Interviewer: What surface of the target does this antibody cover?

Designer: A patch of loops, with adjoining strand and helix, on a Pseudomonas YdhG-like domain-containing protein. All structures and binding changes here are computed, with no measurement to confirm them.

Interviewer: The target sequence is: MITDARDAAKYVEYYSSIESPQVREAFCMLVGAISATKNYDCSPWTLGGLERSIGIFSASDGSCPFSFVSNHNWLLFYFRLPSFKTEHHSLKALSVEFGEVNEKPDGERTIKLRSVDDVRRLLRIINIF

The starting Fv, numbered sequentially along each chain, is: VH: EVQLVESGGGLVKPGGSLKLSCAASGFTFSKYLMSWVRQTPEKRLELVAHITAGGSRTYYPDTVKGRFTISRDNAKNTLYLQMSSLKSEDTAMYYCTRDYKHLGVYEYWGQGTTLTVSS VL: DIVMTQSHKFMSTSVGDRVSITCKASQDIKSFVAWYQQRPGQSPKLLIYSASLRYTGVPDRFTGSGSGTDFTFTISSVQAEDLAVYYCQQAFSLPLTFGGGTKLEIK

In silico complex, binder last:
Amino acid sequence: MITDARDAAKYVEYYSSIESPQVREAFCMLVGAISATKNYDCSPWTLGGLERSIGIFSASDGSCPFSFVSNHNWLLFYFRLPSFKTEHHSLKALSVEFGEVNEKPDGERTIKLRSVDDVRRLLRIINIF
Amino acid sequence: EVQLVESGGGLVKPGGSLKLSCAASGFTFSKYLMSWVRQTPEKRLELVAHITAGGSRTYYPDTVKGRFTISRDNAKNTLYLQMSSLKSEDTAMYYCTRDYKHLGVYEYWGQGTTLTVSS
Amino acid sequence: DIVMTQSHKFMSTSVGDRVSITCKASQDIKSFVAWYQQRPGQSPKLLIYSASLRYTGVPDRFTGSGSGTDFTFTISSVQAEDLAVYYCQQAFSLPLTFGGGTKLEIK
Repeated sequence: MITDARDAAKYVEYYSSIESPQVREAFCMLVGAISATKNYDCSPWTLGGLERSIGIFSASDGSCPFSFVSNHNWLLFYFRLPSFKTEHHSLKALSVEFGEVNEKPDGERTIKLRSVDDVRRLLRIINIF
Repeated sequence: EVQLVESGGGLVKPGGSLKLSCAASGFTFSKYLMSWVRQTPEKRLELVAHITAGGSRTYYPDTVKGRFTISRDNAKNTLYLQMSSLKSEDTAMYYCTRDYKHLGVYEYWGQGTTLTVSS
Repeated sequence: DIVMTQSHKFMSTSVGDRVSITCKASQDIKSFVAWYQQRPGQSPKLLIYSASLRYTGVPDRFTGSGSGTDFTFTISSVQAEDLAVYYCQQAFSLPLTFGGGTKLEIK
């Protein structure tokens, strides 16, 4: 759910910064899927200091299990530390689906999303619904 | 620099009411989950309430549910705790806290404001 | 509610000693534990989060370890300014709960 009307301009800004048409479609699908659930609140802002960042906040406890950054040719999707409270974002499962999983020193993980198909695979893995 | 300044504490009789305020500065207040945590005279720390960044969701433990209301005014960078039906066990130092990276841990604490509930 | 138990209310030590403070959770909380320091007359300060990650600016002598139900906070070489009460806190589920605290006394 988008909770701040001032965020609308930032969604447009982040979308417009994407050069790839396939990634623009992925952006819309990801934002749309998250906004359709009652389980998460979505907010575009500089979470963790990164530009063009969108936080995905748990409605139940206010933590931020996921976020993503829009780039010219991919979305950089983060599995943040609170996502590990529930099973199922195992490194093994992510590697099978995406192949290029980056693990950060604090245990957070990132993947690149380049298409709506990438977003569909992601949504199956993270059980966001 | 991040600052959290609590105010509004005092001496109240049982059954009374009091409203605490926390003035926040040095950060984008509207992007942070905020909480009230209290420390009893026995030095126990207890979560009293939390509120999401947009103010849409709140949480209260059973010990205060129905008696306390957390709220925020993001335009004024202020967090509030309205307390009613006060009991002697509500006597504590009340801290305003900012959540760290939405991890459920408290990185900034104010200096606290004291509530004493006594006949 | 998840109960966090610190079995020692008091510990006495000397400058330069290694000290370890323990905390036990009433259920598996994975690594979602934080440790706080509260010096006399001060507000609590975050030292460790996610069981073992040091908060910004926290000296290297402060470390944390453990997962599941058993957690340890260690000061590798105690300094005089480490006189404080140390609290563990679970960040796994609401209500977020604290241990009872362990007061470290310096001889």

What does light-chain Y49L do?

Designer: Predicted affinity is lower. This framework tyrosine only grazes target L81, and leucine makes no lasting contact. Contacts elsewhere also go, including light-chain F32 against target P82, so the tyrosine may support its neighbours. The starting design remains the template, the best so far.

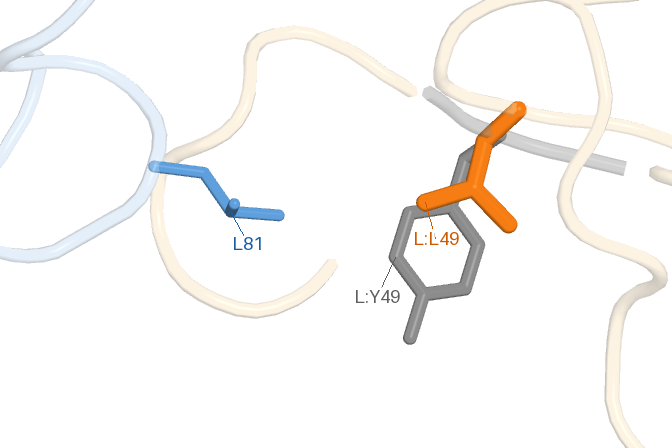
Light-chain Y49L beside target L81, with the old side chain gray, the new one orange and target residues blue. In every panel, a dashed line is a polar contact in that particular model; the text follows the consensus of the predictions, so the two can differ.

Interviewer: And light-chain S50V, in CDR-L2?

Designer: Predicted affinity is about the same. Serine and valine both just brush target L81, so the extra hydrophobic surface seems to go unused.

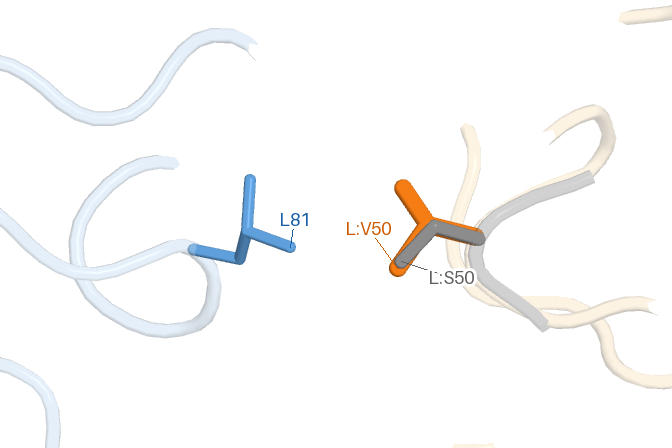
Light-chain S50V with target L81.

Interviewer: What about light-chain F32W, in CDR-L1?

Designer: It gives far lower predicted affinity. The phenylalanine rests against target L81, P82, F84 and K85, all helical. The larger indole may fit poorly there, but the mutant cannot be placed reliably, so its contacts are unknown.

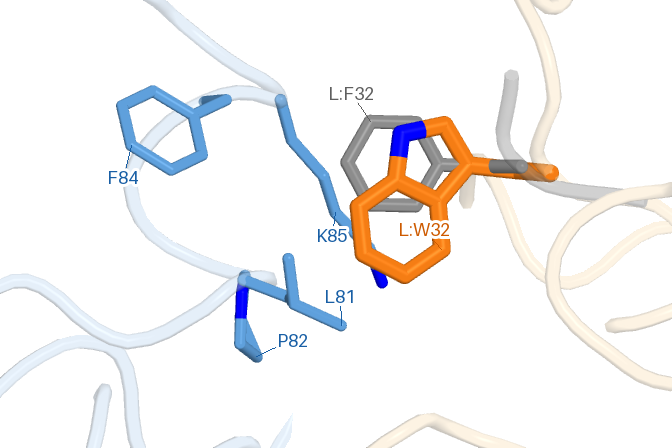
Light-chain F32W with target L81, P82, F84 and K85.

Interviewer: How does heavy-chain H50K fare?

Designer: Predicted affinity is higher, and this becomes the template. In CDR-H2, histidine lay against target D61; lysine hydrogen-bonds to that residue's backbone. Heavy-chain Y59 also gains contact with target A59 and S60, including a hydrogen bond to the A59 backbone. Better engagement of this loop apparently outweighs losing the salt bridge from heavy-chain K31 to target D7.

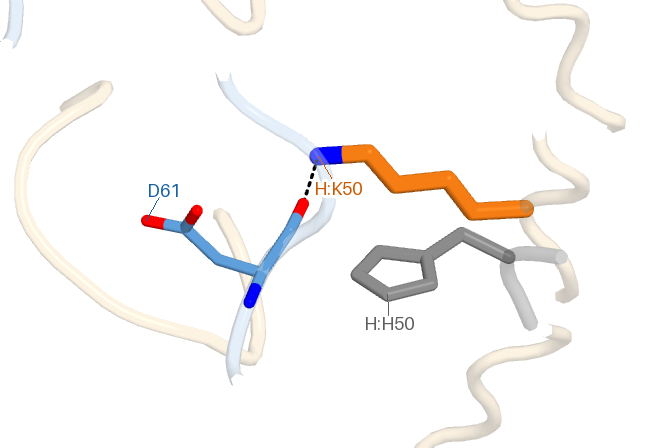
Heavy-chain H50K with target D61.

Interviewer: And heavy-chain R57M, in the same CDR?

Designer: Predicted affinity is far lower. Arginine forms a salt bridge with target D41 and leans on A59. Methionine is long but uncharged, so the missing ion pair is a plausible cause, though the mutant yields no trustworthy complex to inspect.

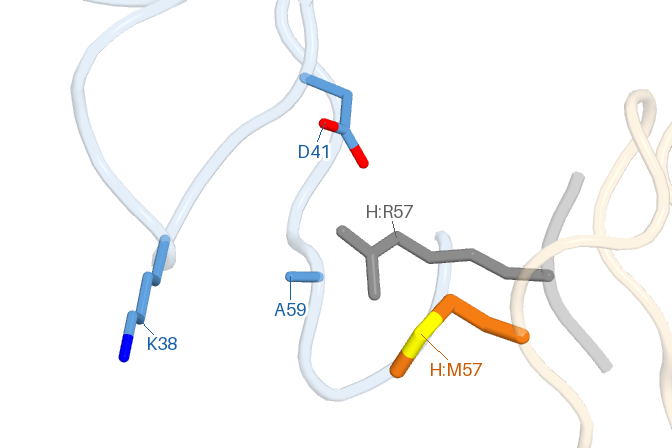
Heavy-chain R57M with target K38, D41 and A59.

Interviewer: What comes of light-chain F32M/L94Y?

Designer: Much lower predicted affinity. The swaps remove the ring lying on the target helix and enlarge a CDR-L3 residue touching target D61. The new binding geometry is uncertain, and neither swap can be blamed alone.

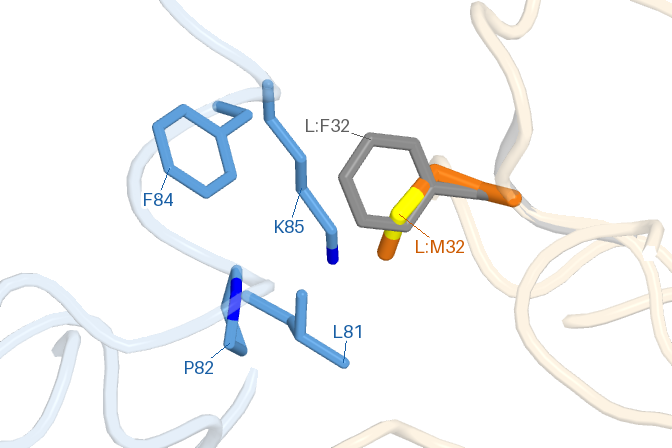
Light-chain F32M, overlaid on the earlier design's pose, with target L81, P82, F84 and K85.

Interviewer: And heavy-chain Y32I, in CDR-H1?

Designer: Predicted affinity hardly moves. Either side chain offers target L47 a hydrophobic partner. Heavy-chain K31 gains a hydrogen bond to the target P44 backbone without evident benefit, and the template stays.

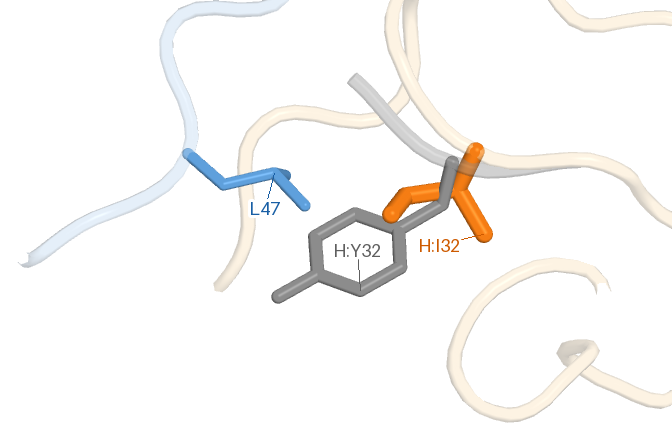
Heavy-chain Y32I with target L47.

Interviewer: What does light-chain F92W do in CDR-L3?

Designer: It leaves predicted affinity far lower. Both residues lie against target K85 and hydrogen-bond to it through their backbone, so local contacts don't explain this. Heavy-chain Y59 loses contacts with target A59 and G62, suggesting that the bulkier ring shifts the antibody.

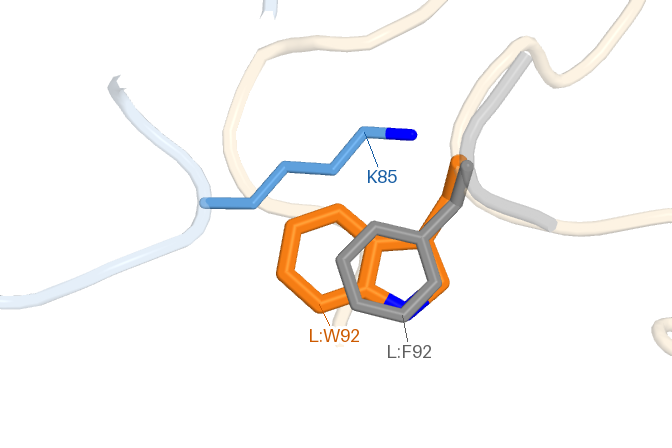
Light-chain F92W with target K85.

Interviewer: How about heavy-chain S56H/H102F?

Designer: This mutant has higher predicted affinity, and both swaps carry forward. In CDR-H2, histidine reaches target T3 and hydrogen-bonds to its backbone, where serine had no stable partner. In CDR-H3, phenylalanine keeps the old contacts with target W45, F57, S63 and C64. A less polar ring may suit those aromatic neighbours, but the two contributions cannot be separated.

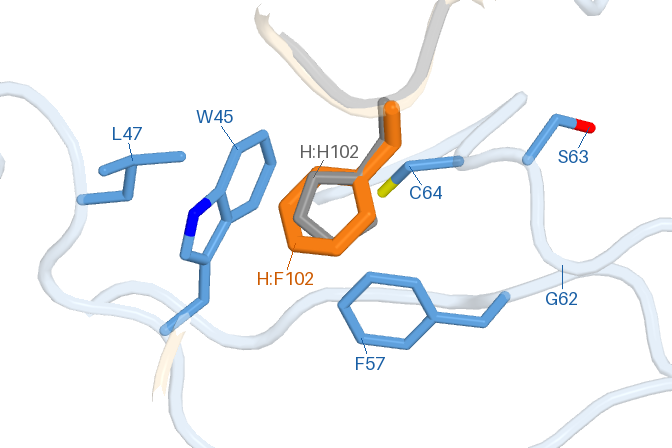
Heavy-chain H102F with target W45, L47, F57 and G62 to C64.

Interviewer: And heavy-chain G54V, in CDR-H2?

Designer: Predicted affinity is essentially unchanged, so glycine stays. It had no lasting contact, and valine only skims target T3. Heavy-chain H56 trades its hydrogen bond to T3 for one to target D41, while light-chain K30 loses a salt bridge with target E87. These changes may cancel.

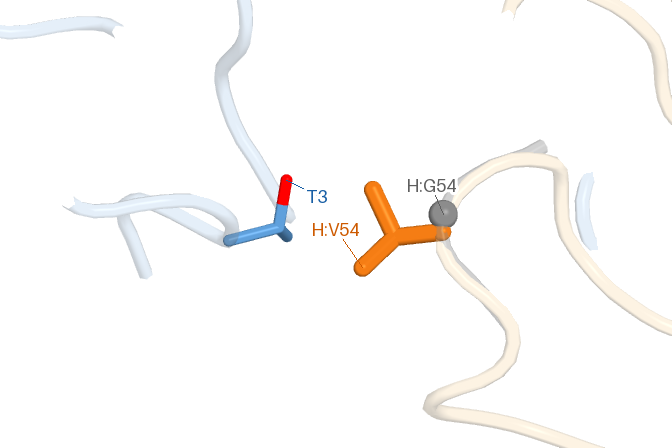
Heavy-chain G54V with target T3.

Interviewer: What about light-chain F92M?

Designer: It comes out level in predicted affinity. Methionine preserves the packing and backbone hydrogen bond with target K85, so a ring seems unnecessary here. The template keeps phenylalanine.

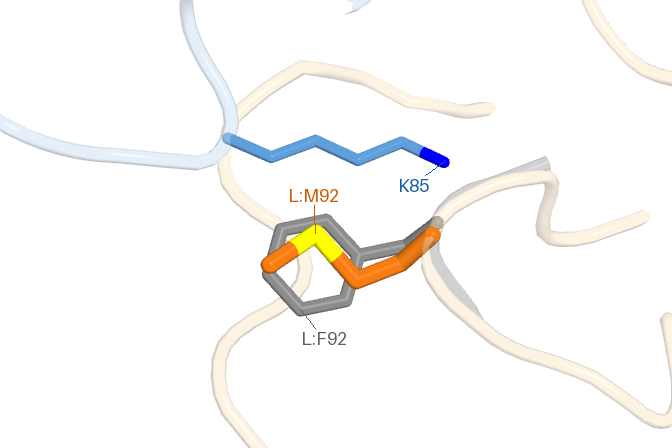
Light-chain F92M with target K85.

Interviewer: And heavy-chain K50H/G104L?

Designer: Predicted affinity is higher, making this the template. The restored histidine hydrogen-bonds to the target D61 backbone, as lysine did. Leucine in CDR-H3 settles against target D61 and S63, which glycine left untouched, and heavy-chain F102 gains a backbone-to-backbone hydrogen bond with target C64. Filling that space plausibly helps, though the swaps arrive together.

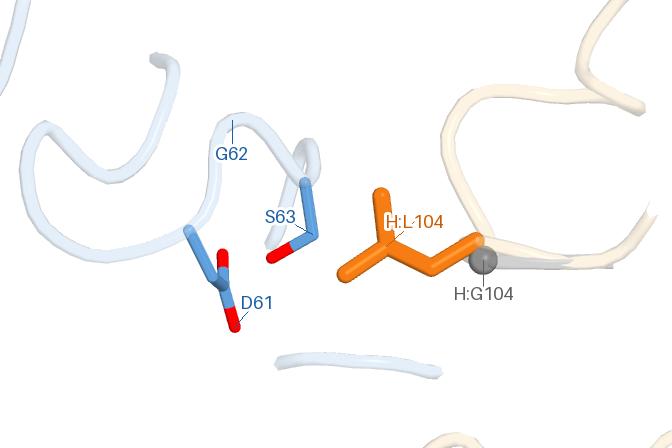
Heavy-chain G104L with target D61, G62 and S63.

Interviewer: What happens with heavy-chain L103P/light-chain F92Y?

Designer: Predicted affinity ends up far lower. The CDR-H3 leucine covered target L81 and P82; proline merely grazes P82 and also restricts the backbone. Tyrosine keeps the contacts with target K85. Despite gains elsewhere, heavy-chain Y59 lets go of target A59. Proline is a reasonable suspect, but tyrosine could contribute, given the tryptophan result at that position.

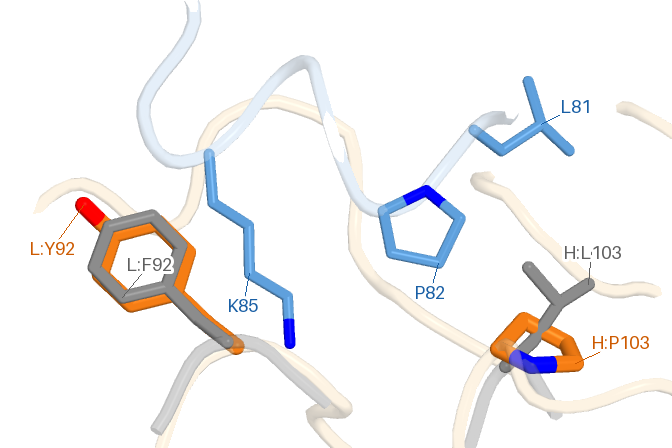
Heavy-chain L103P/light-chain F92Y with target L81, P82 and K85.

Interviewer: And heavy-chain K101E/F102Y, both in CDR-H3?

Designer: There is little change in predicted affinity. Lysine scarcely met target R80, whereas glutamate forms a salt bridge and a backbone hydrogen bond with it. Tyrosine retains the phenylalanine's contacts and adds target L47. The cost of stripping water from polar groups may offset these gains. Neither swap is kept.

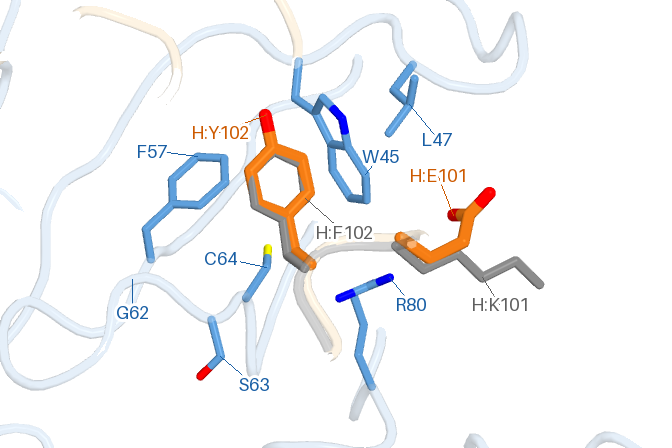
Heavy-chain K101E/F102Y with target W45, L47, F57, G62 to C64 and R80.

Interviewer: How does heavy-chain L104G/light-chain K30L fare?

Designer: Its predicted affinity is much lower. Glycine gives up the packing against target D61 and S63. In CDR-L1, lysine lay along target K85 and paired with E87, whereas leucine only brushes F84 and K85. Heavy-chain H50 and Y59 also lose hydrogen bonds to the target backbone. Either swap, or both, could be responsible.

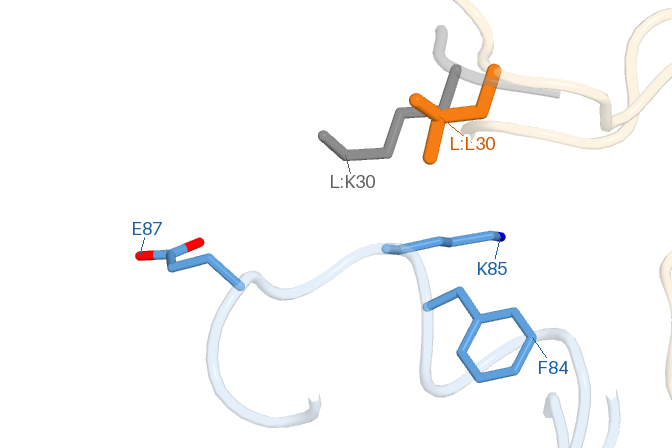
Light-chain K30L with target F84, K85 and E87.

Interviewer: And light-chain F32W on the current template?

Designer: Predicted affinity is lower. Tryptophan keeps contact with target L81, P82 and K85 but loses F84, suggesting that phenylalanine matches this helix better.

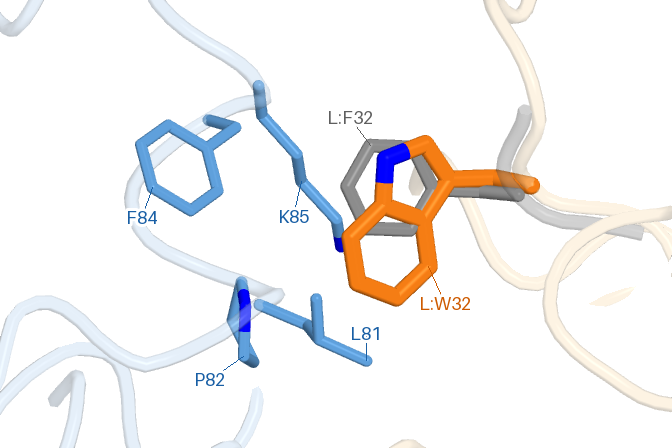
Light-chain F32W with target L81, P82, F84 and K85.

Interviewer: Which design is best overall?

Designer: The one carrying heavy-chain S56H/H102F/G104L, with position 50 back at histidine. Its predicted affinity is far higher than the starting design's, and its interface is confidently modelled. Its sequence is: VH: EVQLVESGGGLVKPGGSLKLSCAASGFTFSKYLMSWVRQTPEKRLELVAHITAGGHRTYYPDTVKGRFTISRDNAKNTLYLQMSSLKSEDTAMYYCTRDYKFLLVYEYWGQGTTLTVSS VL: DIVMTQSHKFMSTSVGDRVSITCKASQDIKSFVAWYQQRPGQSPKLLIYSASLRYTGVPDRFTGSGSGTDFTFTISSVQAEDLAVYYCQQAFSLPLTFGGGTKLEIK

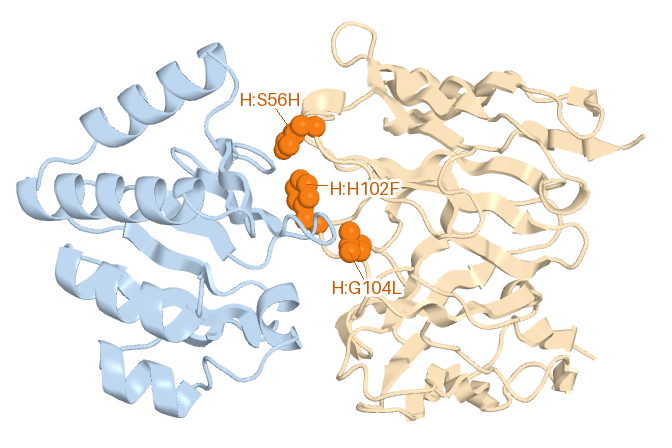
The final complex, with the target pale blue, the binder pale orange and side chains that differ from the start as orange spheres.

Interviewer: So what does this target want from a binder?

Designer: The predictions favor a hydrophobic heavy-chain CDR-H3: an aromatic ring at 102 against target W45 and F57, leucine at 103 against L81 and P82, and leucine at 104 against D61 and S63. Heavy-chain R57 supplies a positive charge for target D41, while heavy-chain Y59 and histidine or lysine at 50 hydrogen-bond to the backbone of the target loop from A59 to G62.

On the light chain, they favor phenylalanine at 32 on the target helix, phenylalanine or methionine at 92 beside target K85, and probably lysine at 30 for target E87. They disfavor tryptophan at light-chain 32 or 92, leucine at light-chain 49 and methionine at heavy-chain 57. Proline at heavy-chain 103 and glycine at 104 also look worth avoiding, though that evidence comes only from paired swaps.